Shaping a nanobody against ribonuclease VapC

This site on the bacterial ribonuclease VapC poses a problem of mixed chemistry. Its largely helical surface sets leucine, isoleucine and methionine beside lysine, asparagine and glutamate, so a binder has to cover nonpolar groups without stranding polar ones away from water or a partner.

Target sequence: MIVDSSAMVAMLWKEPEAAPFLSAIIAAGGGLISAGNYLEASIVIDKQRDPAISAGLDNLLAELEIDIAPVTATQARLARQAYRDFGRGSGHPAKLNYGDCFAYALAVERGEPLLYKGDDFAHAGLARVVA

Starting nanobody: DVQLVESGGGVVQPGGSLRLSCVASGYTDDFVMMGWYRQAPGKEREKVAHIFHFLFAKYADSAKGRFTISRDESKNTVYLQMNSLRPEDTAAYYCRAFDLFDLKSYWGQGTLVTVSS

Backbone model:
Amino acid sequence: MIVDSSAMVAMLWKEPEAAPFLSAIIAAGGGLISAGNYLEASIVIDKQRDPAISAGLDNLLAELEIDIAPVTATQARLARQAYRDFGRGSGHPAKLNYGDCFAYALAVERGEPLLYKGDDFAHAGLARVVA
Amino acid sequence: DVQLVESGGGVVQPGGSLRLSCVASGYTDDFVMMGWYRQAPGKEREKVAHIFHFLFAKYADSAKGRFTISRDESKNTVYLQMNSLRPEDTAAYYCRAFDLFDLKSYWGQGTLVTVSS
Repeated sequence: MIVDSSAMVAMLWKEPEAAPFLSAIIAAGGGLISAGNYLEASIVIDKQRDPAISAGLDNLLAELEIDIAPVTATQARLARQAYRDFGRGSGHPAKLNYGDCFAYALAVERGEPLLYKGDDFAHAGLARVVA
Repeated sequence: DVQLVESGGGVVQPGGSLRLSCVASGYTDDFVMMGWYRQAPGKEREKVAHIFHFLFAKYADSAKGRFTISRDESKNTVYLQMNSLRPEDTAAYYCRAFDLFDLKSYWGQGTLVTVSS
């Protein structure tokens, strides 16, 4: 499965979605997060200026066996097309933002379902991890 | 506070077996990943196996087929059954609990396993 930054942040902040997300990743035996989404999540977490919370991100990734996938040129082209088709100003209800495009591109390239919070990718034609 | 107490280490001949036990106390949360790690002299600590609940076990390549992790659902105890032991399995073995909500690791004191002729 592919893990969006919205799901990662939800787990790190112990939001109501955290328990089903953790269970889904463990049942799948791991996952992938785009390097773009890893940085996005780390910026949110590291704003707290708490070394224990900052270390918790990498510890959680390691424990859940979530690998950081590099952003490739192929993914960048997929992400560009996704933003043209589903981004803000496209007229499409999906309204993907910059960070969403990394998760979208990785999910399409891998042919894997996406784990995300809320409706960020609703209507974008991706398989969703049921959590 | 979470406390982990390992037992079952010792000296064994190559090809022998040992069963390690780790008793955990001080928590009731179901969202804890339990595991076994080992550290040989002069080497980095490495994962051997982990388990979530009693269903989702995973093993390092060096442990597959020889070691089995299990959890007693009623006793907060996790086991590592080690079979077909080799001299390279000689290490200090540590029980670890990782709380998936507070993102903290808890470690036992370790139990020594020596495999020698």

All structures and binding outcomes here are computed rather than measured. Numbering is sequential along each chain and follows no antibody scheme. Substitutions are always in the binder, and each candidate is compared with the baseline, the best design so far.

After Phe98→Asn and Phe101→Met in CDR3, the binder is predicted to hold the target more loosely than the starting design does. Neither design can be placed reliably on the target, so contacts cannot explain the difference.

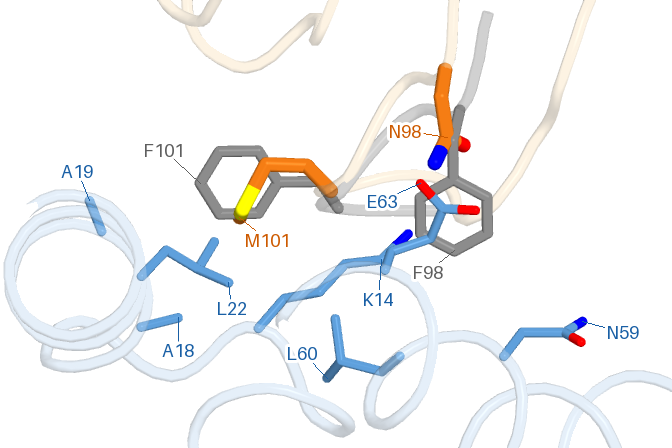
Phe98→Asn and Phe101→Met near target Lys14, Leu22 and Leu60, with old side chains gray, new ones orange and target residues blue. Each close-up shows one of several predicted models, with close polar atoms joined by dashes; the discussion ignores those that don't recur across predictions.

With Phe31→His, Phe98→Trp and Leu100→Tyr, predicted affinity falls. Each new ring brings a polar group, but the binding geometry is still too uncertain to interpret. The starting design remains the baseline.

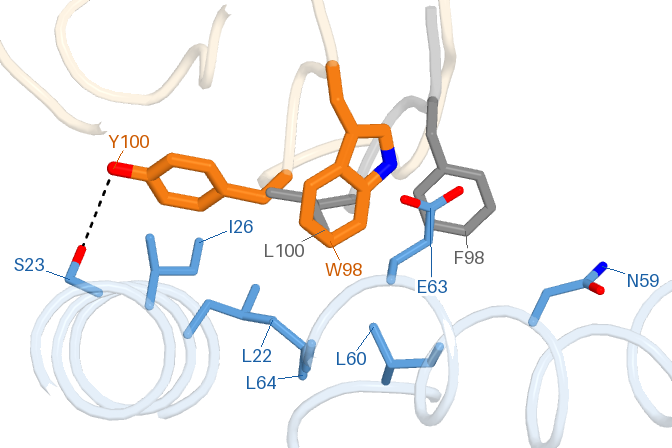
Phe98→Trp and Leu100→Tyr near target Leu22, Ile26 and Leu60.

Met34→Ile in CDR1: a better predicted binder, and the new baseline. The nanobody now takes a well-defined position, although Ile34 makes no lasting contact with the target. Its branched side chain may act indirectly, by supporting the binding loops.

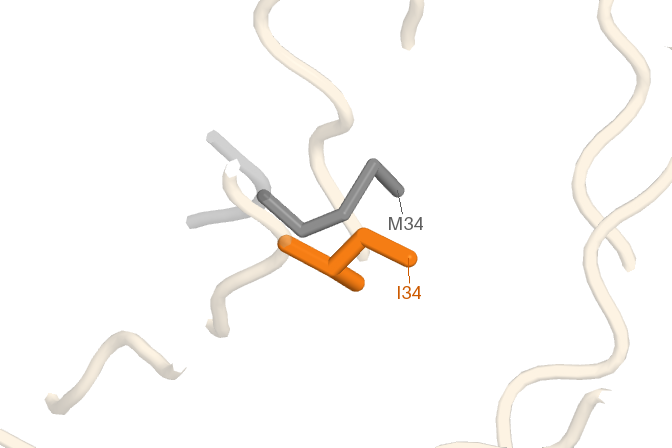
Met34→Ile, with no target residue close enough to draw.

After Phe52→Ser, Arg96→Tyr and Leu100→Glu, the modelled hold is far looser, with no dependable placement. In the baseline, Phe52 rests on target Ile26, Arg96 forms a salt bridge with target Glu63, and Leu100 grazes Glu63 and nearby nonpolar residues. Removing a positive charge and adding a negative one beside that glutamate is plausibly costly.

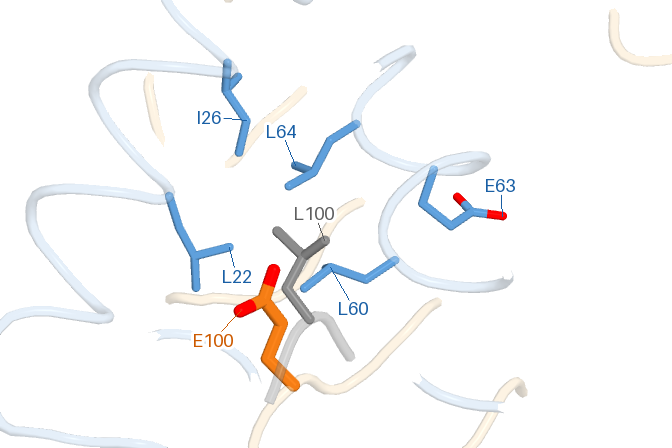
Leu100→Glu laid onto the earlier pose, near target Leu22, Leu60 and Glu63.

With Leu55→Val, Leu100→Tyr, Phe101→Ala and Ser105→Pro, predicted affinity rises, and all four carry forward. Where leucine only brushed the surface, Tyr100 lies against target Met11, Lys14 and Leu22 and hydrogen-bonds to the Met11 backbone. Ala101 gives up the old ring's packing but keeps its backbone hydrogen bond to target Lys14. Val55 has no steady contact, and Pro105 just reaches target Asn59.

Nearby, binder Phe98 takes over from Leu103 against target Leu60, and Leu103 gains a backbone hydrogen bond to target Asn59. Tyrosine's ring and hydroxyl seem suited to this mixed surface, but it cannot take sole credit, and it also appeared in an earlier losing combination.

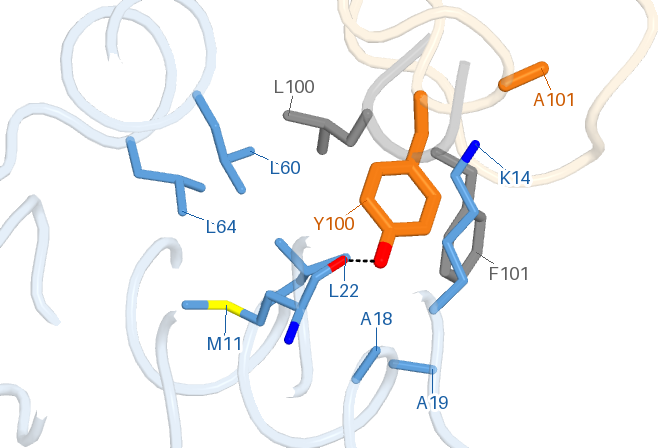
Leu100→Tyr and Phe101→Ala near target Met11, Lys14 and Leu22.

Phe31→Trp with Leu103→Ile: a worse predicted binder. Both keep the old contacts, with Trp31 adding target Ala19 and Ile103 adding target Leu12. However, binder Met33 leaves target Glu63 and binder Phe56 leaves target Ile26, so local gains may come at the expense of the wider fit.

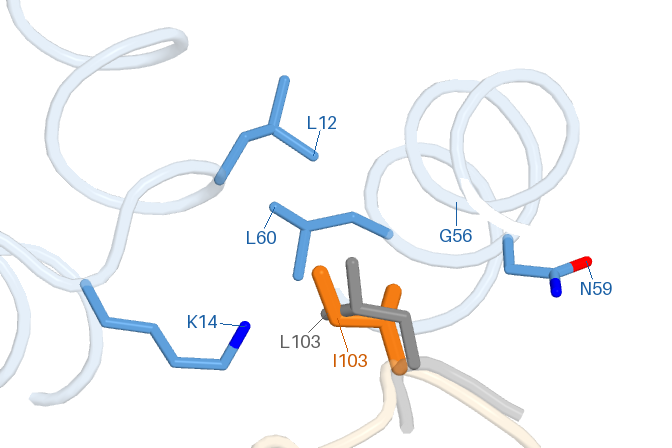
Leu103→Ile near target Leu12, Gly56 and Asn59.

After Met33→Ile, Phe52→Ala, Phe56→Gly and Lys58→Val, the binder is expected to hold about as tightly as the baseline, which stays. Ile33 keeps methionine's contacts with target Ile26 and Glu63. The CDR2 rings' packing on target Ile26 and Ala27 disappears, but binder Val55 settles against target Ser23 and Ile26, perhaps compensating.

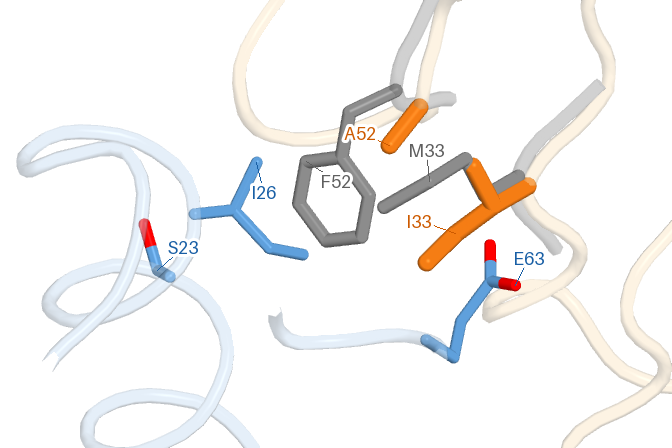
Met33→Ile and Phe52→Ala near target Ser23, Ile26 and Glu63.

With Phe98→Tyr and Leu103→Phe, computed affinity falls. Tyr98 covers target Asn59, Leu60 and Glu63 as phenylalanine did, while Phe103 adds target Leu12 and Lys14 to its contacts. Nothing in these contacts explains the loss.

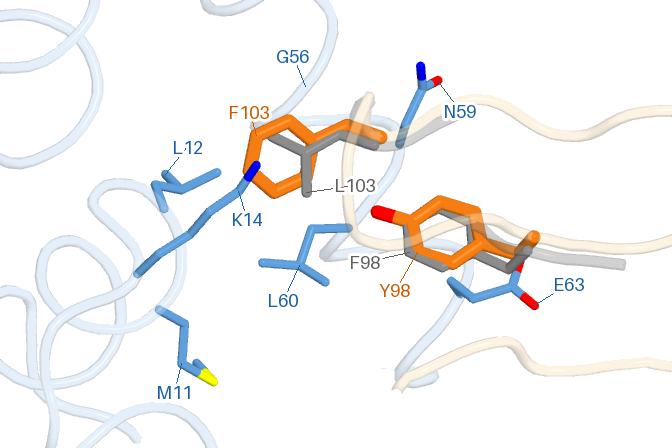
Phe98→Tyr and Leu103→Phe near target Leu12, Lys14, Asn59 and Glu63.

Phe31→Tyr, Tyr100→His and Leu103→Phe: a worse predicted binder, with no reliable position on the target. Histidine is shorter than tyrosine and may miss the backbone of target Met11, though the changes facing target Leu22 and Gly56 could also contribute.

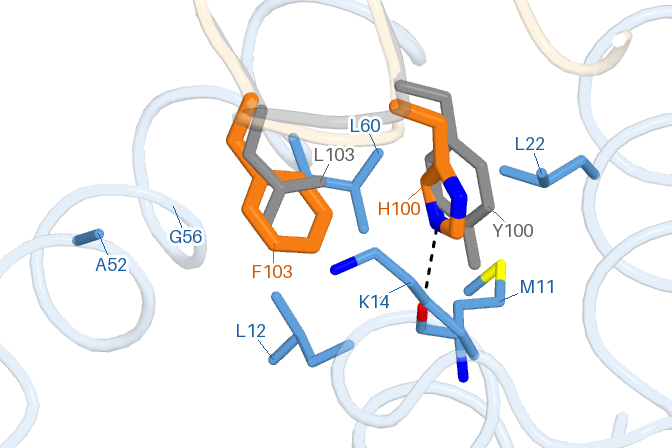
Tyr100→His and Leu103→Phe near target Met11, Leu22 and Gly56.

After Phe56→Glu, Tyr100→Glu and Pro105→Leu, the predicted hold is far looser and the placement uncertain. Carboxylates replace rings that covered target Ile26, Ala27, Met11 and Leu22. Burying a charge against such nonpolar groups strips away its water with little return, a likely source of the loss.

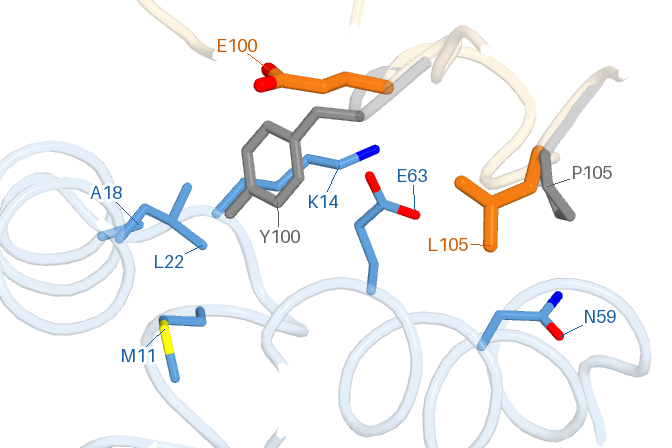
Tyr100→Glu and Pro105→Leu laid onto the earlier pose, near target Met11, Leu22 and Asn59.

With Phe31→Leu, Met33→Ile and Lys58→Phe, modelled affinity drops. Leu31 loses the contact with target Leu22, Ile33 keeps the old partners, and Phe58 sits more fully against target Gly29. Meanwhile binder Phe56 comes off target Ile26 and Ala27, with no compensating gain from binder Val55, which may matter.

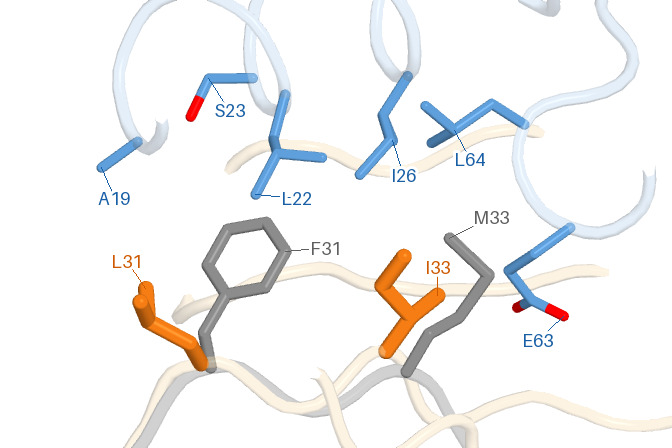
Phe31→Leu and Met33→Ile near target Leu22, Ile26 and Glu63.

Phe31→Ile with Val32→Ile: a better predicted binder, and both substitutions stay. Position 31 again loses target Leu22, and neither isoleucine touches the target consistently at this stage. The contacts leave the gain unexplained, although a change in the shape of CDR1 is possible.

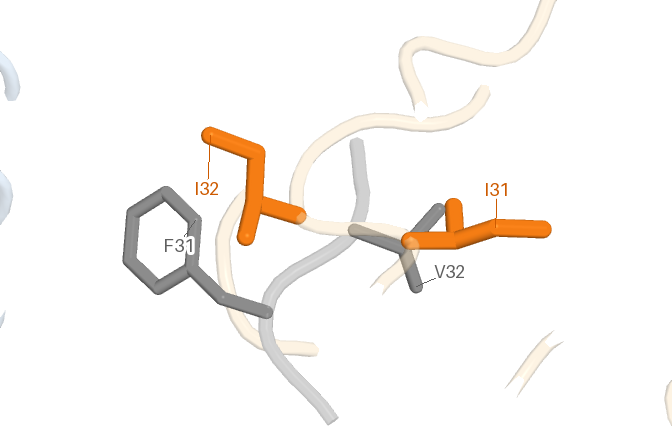
Phe31→Ile and Val32→Ile, with the old binder laid onto the new pose and no target residue close enough to draw.

After His53→Glu, Arg96→Gly and Pro105→Lys, the predicted hold is about as tight as before, and the baseline stands. Position 53 has no steady contact in either form. The salt bridge from Arg96 to target Glu63 goes, but Lys105 forms its own, suggesting that the positive charge can come from either position.

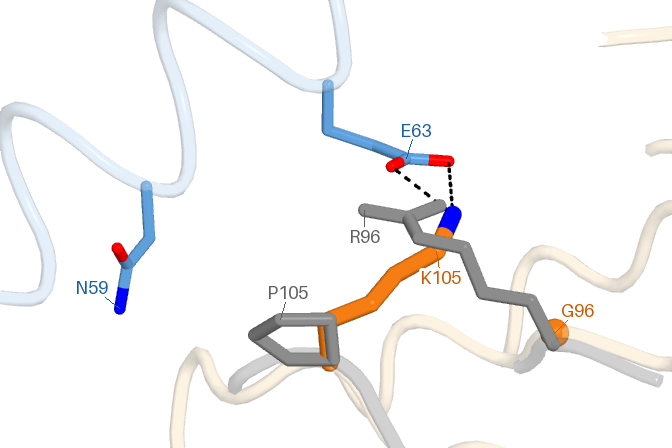
Arg96→Gly and Pro105→Lys near target Asn59 and Glu63.

With Phe54→Gly, Lys58→Leu and Asp102→Thr, computed affinity rises, and this candidate becomes the baseline. Position 58 trades a glancing contact with target Gly29 for one with target Ile26, while the other two have no stable contact before or after. Leucine may suit that nonpolar neighbor, but so light a touch explains little.

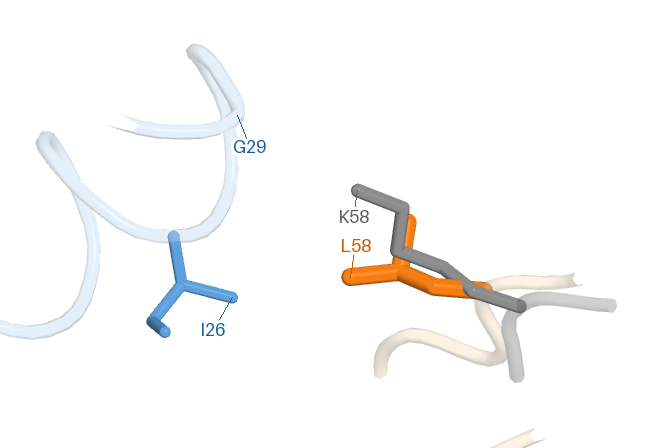
Lys58→Leu near target Ile26 and Gly29.

Phe52→Tyr with Phe98→Arg: a far worse predicted binder, which cannot be confidently placed. In the baseline, Phe52 covers target Leu22, Ser23 and Ile26, and Phe98 covers target Asn59, Leu60 and Glu63. Arginine could in principle pair with the glutamate, but probably replaces the ring poorly over the leucine. The new hydroxyl at 52 may also cost something.

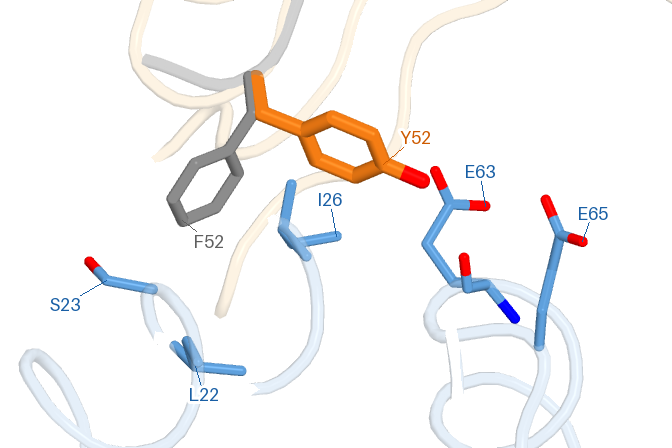
Phe52→Tyr laid onto the earlier pose, near target Leu22, Ser23 and Ile26.

After Phe98→Tyr and Ala101→Val, the modelled hold is far looser, again without a trustworthy placement. Branched valine may disturb the backbone hydrogen bond to target Lys14, or the added hydroxyl may fit poorly near target Leu60. Tyr98 recurs in losing candidates, but never alone.

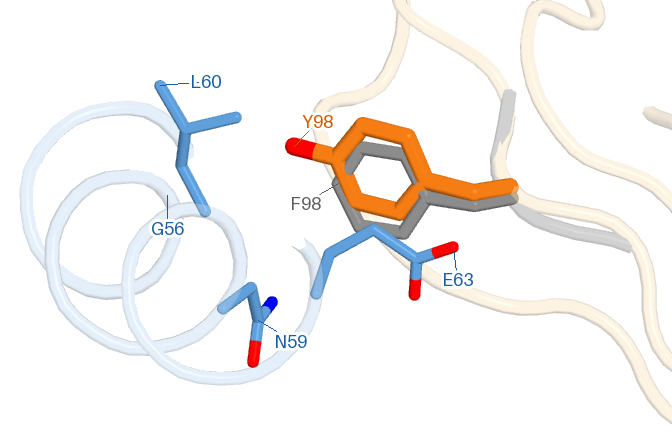
Phe98→Tyr near target Asn59, Leu60 and Glu63.

With Phe52→Ser and Tyr100→Ile, predicted affinity falls steeply. Ser52 retains only target Ile26. Ile100 still lies against target Lys14 and Leu22, but the hydrogen bonds from this position to target Met11 and Lys14 vanish, as does that from binder Ala101. A new salt bridge from binder Asp30 to target Lys14 does not rescue the candidate, which suggests that the lost bonds matter.

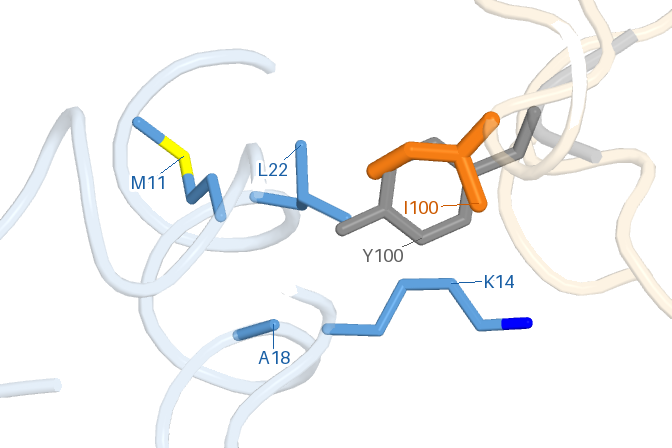
Tyr100→Ile near target Met11, Lys14 and Leu22.

Phe52→Ala with Phe56→Gly: a better predicted binder, and both are kept. Ala52 touches only target Ile26 and Gly56 loses contact, while binder Val55 moves onto target Ile26 and Ala27. Smaller neighbors seem to let valine take the rings' place. The same pair was part of a neutral candidate earlier, so its value appears to depend on the surrounding sequence.

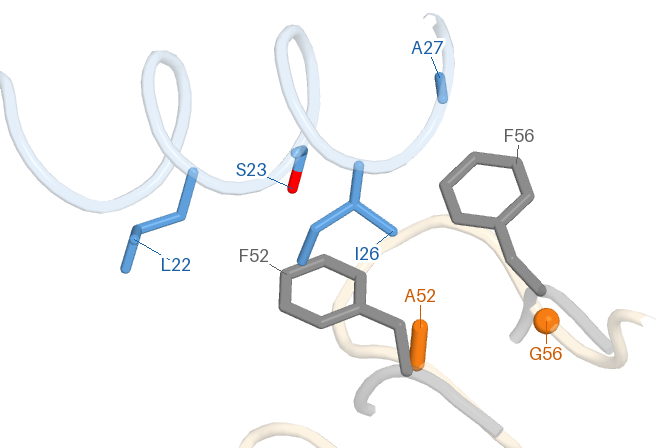
Phe52→Ala and Phe56→Gly near target Ser23, Ile26 and Ala27.

This last candidate is the best overall, with a confidently modelled interface and far better predicted binding than the start.

Final sequence: DVQLVESGGGVVQPGGSLRLSCVASGYTDDIIMIGWYRQAPGKEREKVAHIAHGVGALYADSAKGRFTISRDESKNTVYLQMNSLRPEDTAAYYCRAFDYATLKPYWGQGTLVTVSS

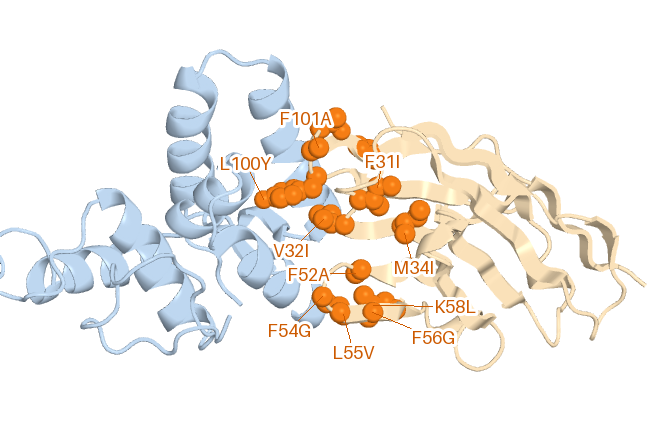
The whole final complex, with the target pale blue, the binder pale orange and side chains that differ from the start as orange spheres.

In CDR3, the predictions favor tyrosine at 100, packing against target Lys14 and Leu22 while bonding to the backbone of target Met11, and phenylalanine at 98, over target Asn59, Leu60 and Glu63. The backbones of Tyr100 and a small Ala101 bond to target Lys14, and that of Leu103 to target Asn59. The target's acidic residues take positive partners: binder Arg96 for Glu63, and framework Lys47 for Glu65.

Along the target helix from Leu22 to Ala27, the predictions favor modest nonpolar side chains, namely binder Ile32, Met33, Ala52 and Val55, with glycine at 56 leaving room. Although the evidence comes from combined substitutions, they argue against placing glutamate over nonpolar patches, replacing Phe98 or Tyr100, and adding bulk at 31 or 103 merely to touch more of the target.